Scientist: Which surface does this antibody Fv cover on its target, a DUF342 domain-containing protein from Streptosporangiales?

The target sequence is: MSIEDEIRQVEEDLARLRAENKDMRDQIRTMGATDQIEISAMISQSDEQLELIAELERRRDRLMEKQKEEGAH

The starting design is: VH: EVQLQQSGAELVRPGASVKLSCTASGFTDTVYIMHWVKQRPEQGLEWIGRIVPSAGSTRYAPKFQDKATITADTSSNTAYLQLSSLTSEDTAVYYCTRSQPRRSLVLEYWGQGTTLTVSS VL: DIQMTQTTSSLSASLGDRVTISCRASQDIFYNLNWYQQKPDGTVKLLIYYTIKLHSGVPSRFSGSGSGTDYSLTISNLEQEDIATYFCQQSWTYPYTFGGGTKLEIK

Colleague: It covers a helical surface where hydrophobic patches lie among charged and polar side chains. All structures and binding effects here are computed, with nothing measured. Binder residues carry H: or L: for the heavy or light chain, target residues have no prefix, and numbering is sequential along each chain. Each variant is built on and compared with the reference, the best design so far.

Scientist: By your best estimate, does L:Tyr50 to Met strengthen, weaken or preserve binding?

Colleague: It weakens it greatly, by this estimate. The CDR-L2 tyrosine rests against target Ala41 and Gln45, and a flexible methionine may be a poor substitute for its flat ring. The variant has no reliable pose to confirm that.

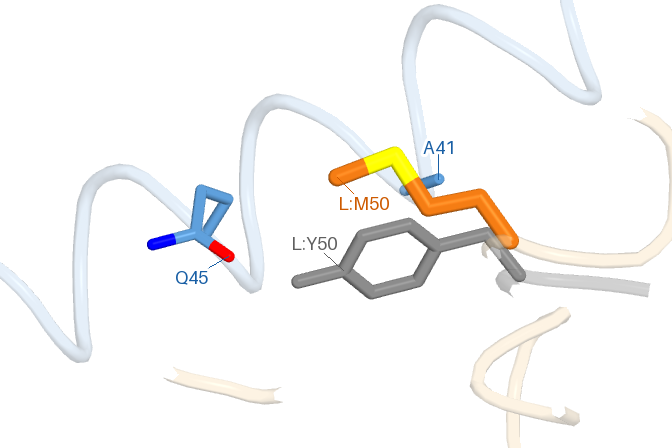
L:Tyr50 to Met beside Ala41 and Gln45, with the old side chain gray, the new one orange and target residues blue. Throughout, dashed lines are the polar contacts of just the one model drawn; the description keeps to bonds found in a majority of the models.

Scientist: What does H:Arg102 to Asn do to affinity?

Colleague: It leaves predicted affinity about the same, so the reference stays. This CDR-H3 arginine lies against Glu20, while asparagine only grazes Gln45 and Gln49. The Glu20 contact seems dispensable.

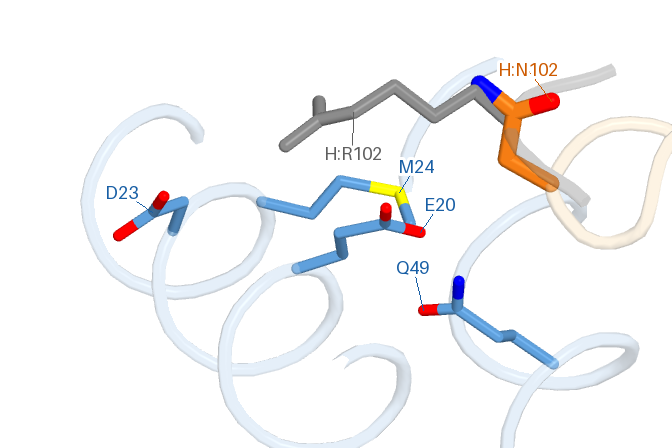
H:Arg102 to Asn, with target Glu20, Asp23, Met24 and Gln49.

Scientist: How is the favourability of binding affected by H:Ser57 to Pro, L:Asn32 to Lys and L:Trp92 to Asp together?

Colleague: It drops sharply in the prediction. In the reference, H:Ser57 hydrogen-bonds to Glu55 and L:Asn32 to Ser44, which L:Trp92 just brushes. Disrupting those bonds could be costly, but the variant cannot be placed confidently, and no single edit can be blamed.

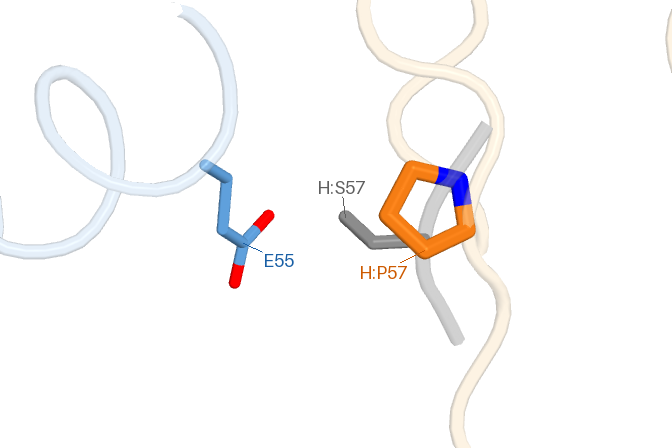
H:Ser57 to Pro, with target Glu55.

Scientist: Does combining H:Val31 to Ala, H:Ser54 to Thr and H:Ser57 to Arg make the association less stable?

Colleague: Yes, it is predicted to be much less stable. H:Val31 normally sits against Asp13, Leu17 and Leu56, H:Ser54 has a backbone hydrogen bond with Arg59, and H:Ser57 bonds to Glu55. Lost packing or added bulk might be responsible, but the new pose is uncertain and the effects cannot be separated.

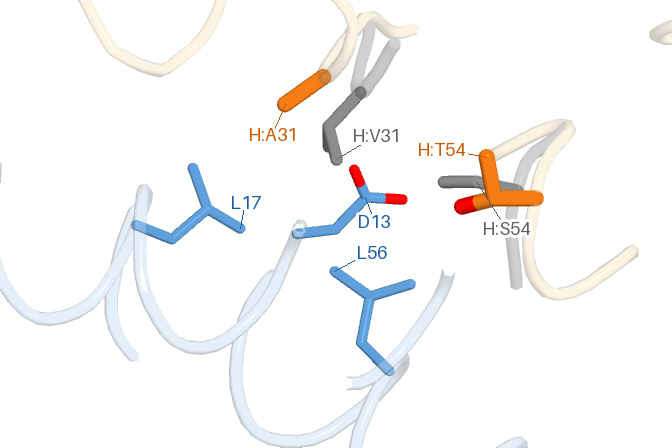
H:Val31 to Ala and H:Ser54 to Thr, overlaid on the reference pose, with target Asp13, Leu17 and Leu56.

Scientist: Do H:Arg50 to His, L:Ile52 to Leu and L:Tyr94 to Phe make a better binder?

Colleague: No, a far worse one is predicted. The original residues supply, respectively, a salt bridge to Glu55, packing against Ile37 and a hydrogen bond to Glu48. Histidine is shorter and mostly neutral, and phenylalanine lacks the hydroxyl, so both polar links may go. No dependable pose emerges, and each edit's share is unknown.

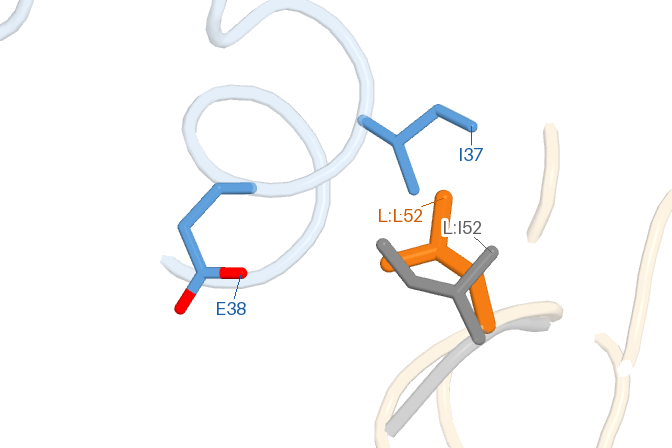
L:Ile52 to Leu, overlaid on the reference pose, with target Ile37 and Glu38.

Scientist: Would you expect L:Tyr31 to Phe to strengthen, weaken or preserve binding?

Colleague: It weakens it, by this estimate. Either ring in CDR-L1 lies against Ile37 and Ser40, so the contacts don't explain the loss, although the comparison suggests the hydroxyl matters.

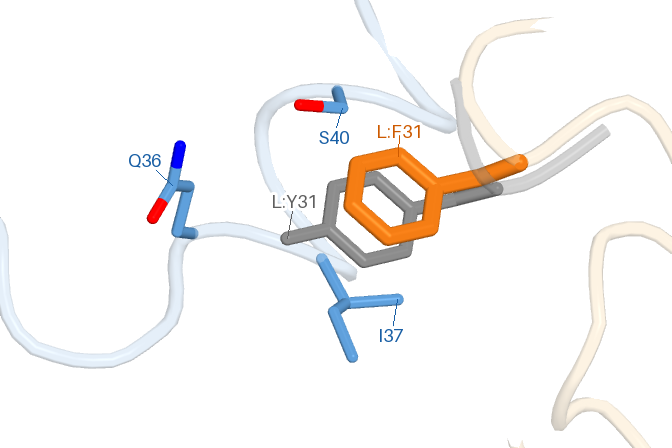
L:Tyr31 to Phe, with target Gln36, Ile37 and Ser40.

Scientist: What happens to affinity with H:Val52 to Ser?

Colleague: Predicted affinity falls. This CDR-H2 valine makes a hydrophobic contact with Leu52, whereas the small, polar serine hardly reaches Leu52 or Glu55. Packing also disappears between H:Val31 and Leu56, H:Pro101 and Leu17, and L:Tyr50 and Gln45, so valine may help seat several loops.

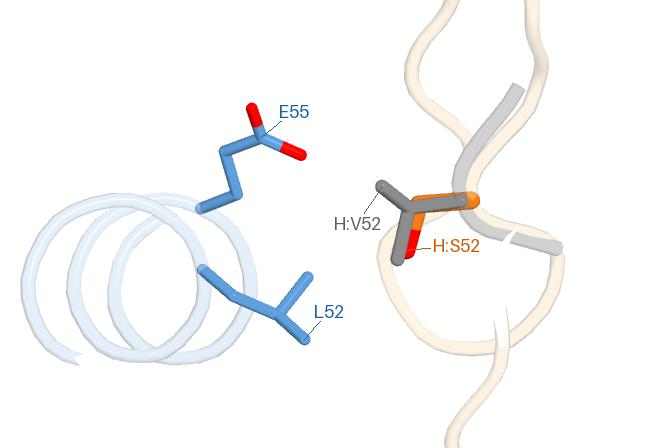
H:Val52 to Ser, with target Leu52 and Glu55.

Scientist: How does L:Tyr31 to Asp affect the favourability of binding?

Colleague: It goes down steeply, as modelled, and no trustworthy pose remains. Aspartate removes the ring that covers Ile37 and Ser40, and its charge probably suits hydrophobic Ile37 poorly. That fits the milder loss with phenylalanine, which keeps the ring.

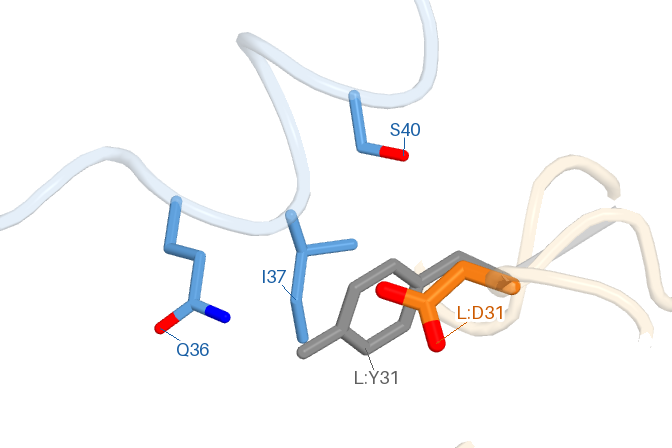
L:Tyr31 to Asp, overlaid on the reference pose, with target Gln36, Ile37 and Ser40.

Scientist: Does H:Arg103 to Leu make the association less stable?

Colleague: No, it is predicted to become more stable, and this variant becomes the reference. The CDR-H3 arginine has no consistent target partner, and leucine only skims Gln45. So little contact hardly explains the gain; an effect on loop shape is possible.

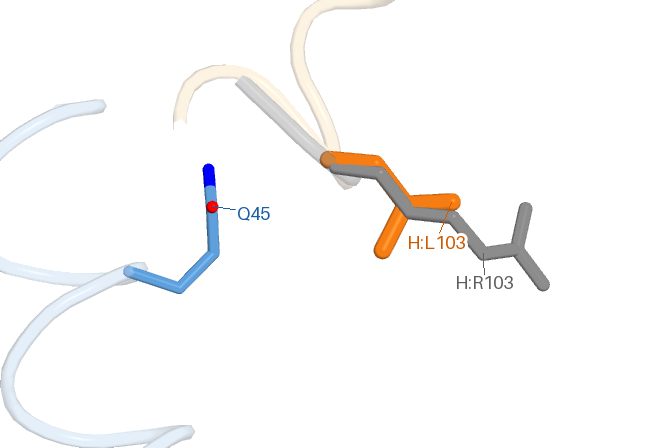
H:Arg103 to Leu, with target Gln45.

Scientist: Does H:Ser57 to Asp make this a better binder?

Colleague: No, a much worse one, according to the prediction. Serine's hydrogen bond to Glu55 gives way to two negative charges close together, and H:Arg102 loses its packing against Glu20. Aspartate does gain salt bridges to Arg58 and Arg62, but they apparently cannot compensate.

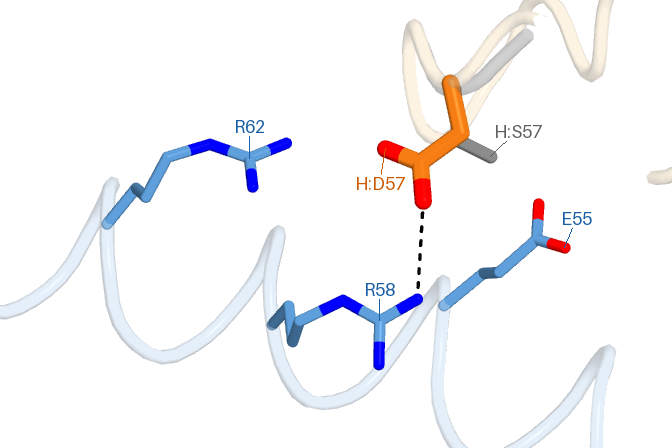
H:Ser57 to Asp, with target Glu55, Arg58 and Arg62.

Scientist: What is your estimate for H:Ser54 to Tyr: stronger, weaker or unchanged binding?

Colleague: Far weaker, by this estimate. The backbone hydrogen bond with Arg59 goes, and tyrosine makes only glancing contact with Asp13, Leu56 and Arg59. A backbone bond with Gln45 also shifts from H:Leu105 to H:Arg102. The ring may be too bulky for CDR-H2 to sit as before.

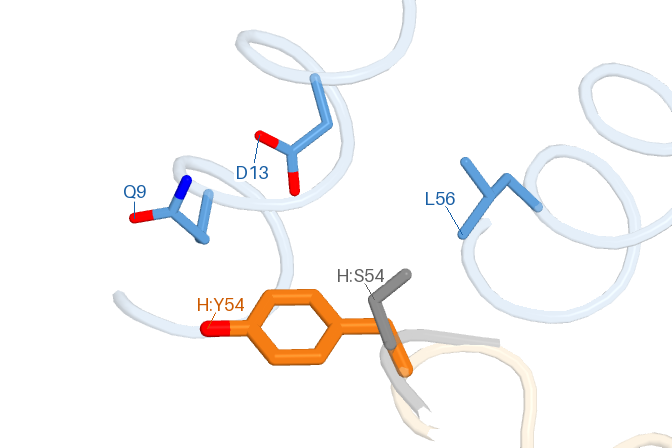
H:Ser54 to Tyr, with target Gln9, Asp13 and Leu56.

Scientist: What does H:Val31 to Ile do to affinity?

Colleague: It reduces the computed affinity. In the current reference, this CDR-H1 valine touches Asp13, Leu17, Leu52 and Leu56; isoleucine keeps only the first two. H:Val52 also loses its packing against Leu52, and H:Leu105 its backbone bond with Gln45. One extra carbon seems enough to disturb the fit.

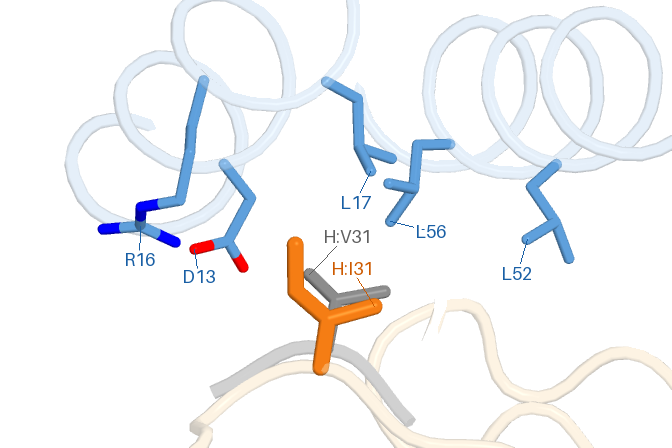
H:Val31 to Ile, with target Asp13, Arg16, Leu17, Leu52 and Leu56.

Scientist: How does the favourability of binding respond to H:Ser54 to Ala, H:Pro101 to Ala and H:Arg102 to Asn?

Colleague: It goes up in the prediction, and all three enter the reference. H:Ala54 keeps the backbone bond with Arg59. H:Ala101 keeps the one with Gln45 but gives up proline's packing against Leu17 and Leu52. H:Asn102 trades packing against Glu20 for faint contact with Glu20, Gln45 and Gln49, and H:Leu105 loses its backbone bond with Gln45. These contacts don't explain the gain, and no one edit earns the credit, though the asparagine alone is about neutral in the starting design.

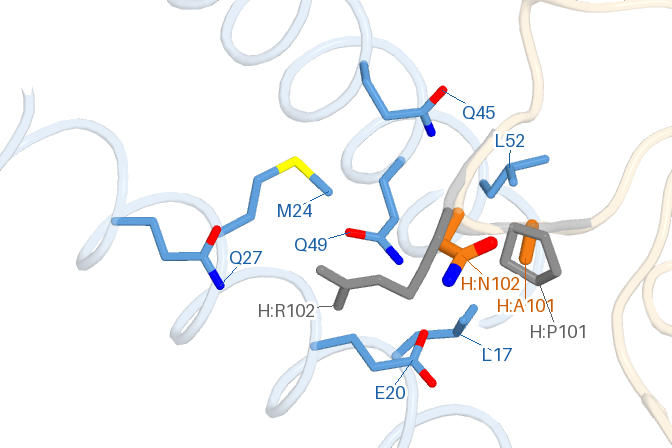
H:Pro101 to Ala and H:Arg102 to Asn, with target residues including Leu17, Glu20, Gln45, Gln49 and Leu52.

Scientist: Does H:Ser104 to Leu destabilise the association?

Colleague: No, the modelled association becomes more stable, and the edit is carried forward. Serine's side-chain hydrogen bond to Gln45 goes, but the backbone bond stays, and leucine nestles against Gln45, Glu48, Gln49 and Leu52. Covering Leu52 and the carbon stems of its polar neighbours probably outweighs both that loss and H:Val31 losing its packing against Leu56.

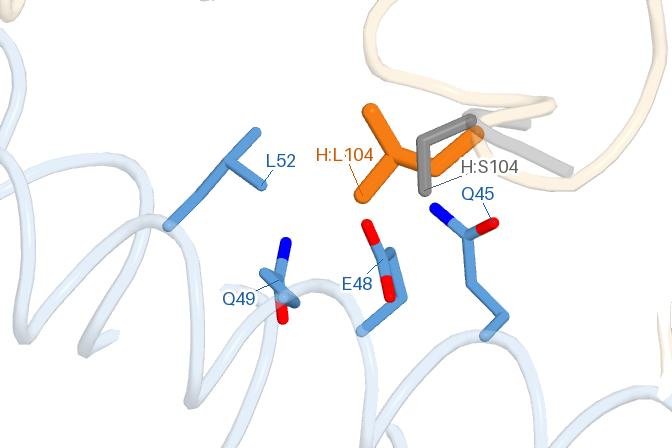
H:Ser104 to Leu, with target Gln45, Glu48, Gln49 and Leu52.

Scientist: Does H:Ala55 to Asp make a better binder?

Colleague: No, a far worse one is predicted. This CDR-H2 alanine fits against Glu55 and Leu56. Aspartate would bring a negative charge beside an acid and a hydrophobic residue, a plausible mismatch, though the variant's pose is unresolved.

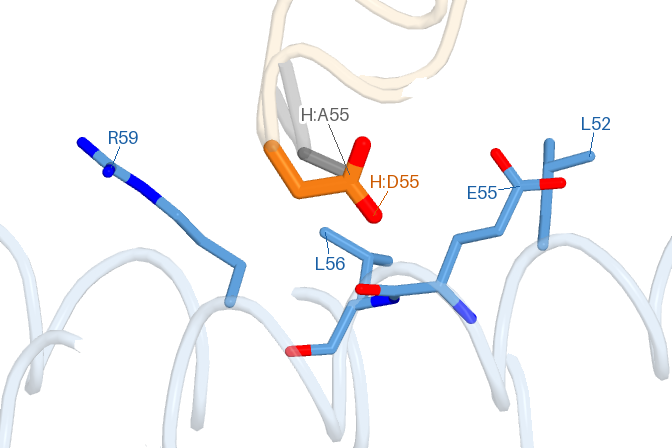
H:Ala55 to Asp, overlaid on the reference pose, with target Leu52, Glu55, Leu56 and Arg59.

Scientist: Which design comes out best overall?

Colleague: The one carrying H:Ser54 to Ala, H:Pro101 to Ala, H:Arg102 to Asn, H:Arg103 to Leu and H:Ser104 to Leu, with the light chain unchanged. It is predicted to bind far better than the start, with a confidently modelled interface.

Its sequence is: VH: EVQLQQSGAELVRPGASVKLSCTASGFTDTVYIMHWVKQRPEQGLEWIGRIVPAAGSTRYAPKFQDKATITADTSSNTAYLQLSSLTSEDTAVYYCTRSQANLLLVLEYWGQGTTLTVSS VL: DIQMTQTTSSLSASLGDRVTISCRASQDIFYNLNWYQQKPDGTVKLLIYYTIKLHSGVPSRFSGSGSGTDYSLTISNLEQEDIATYFCQQSWTYPYTFGGGTKLEIK

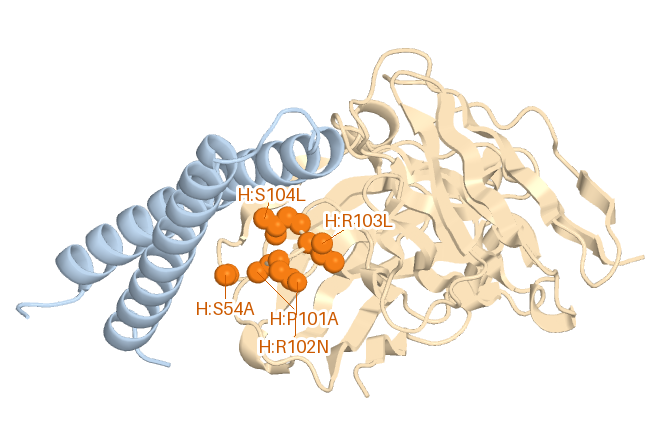
The whole final complex, with the target pale blue, the binder pale orange and side chains that differ from the start as orange spheres.

Scientist: So what does this target want from a binder?

Colleague: The predictions favour closely fitted hydrophobic side chains: H:Leu104, H:Val52 and H:Ile33 around Leu52, H:Val31 at Leu17 and H:Ala55 at Leu56. They also favour keeping the light-chain tyrosines, with L:Tyr50 over Ala41 and L:Tyr31 over Ile37, the latter hydrogen-bonding to Gln36 in the final model.

Polar partners complete the interface: H:Arg50 and H:Ser57 for Glu55, L:Tyr94 for Glu48, L:Asn32 for Ser44, L:Lys53 for Glu38 and H:Thr30 for Asp13 and Arg16. Of these, only H:Ser57 is edited on its own.

The predictions argue against acidic side chains near Glu55 or Ile37, a bulky ring in place of H:Ala54, enlarging H:Val31 or making H:Val52 small and polar. The room for predicted improvement lies mainly in CDR-H3, where leucines are favoured near Gln45.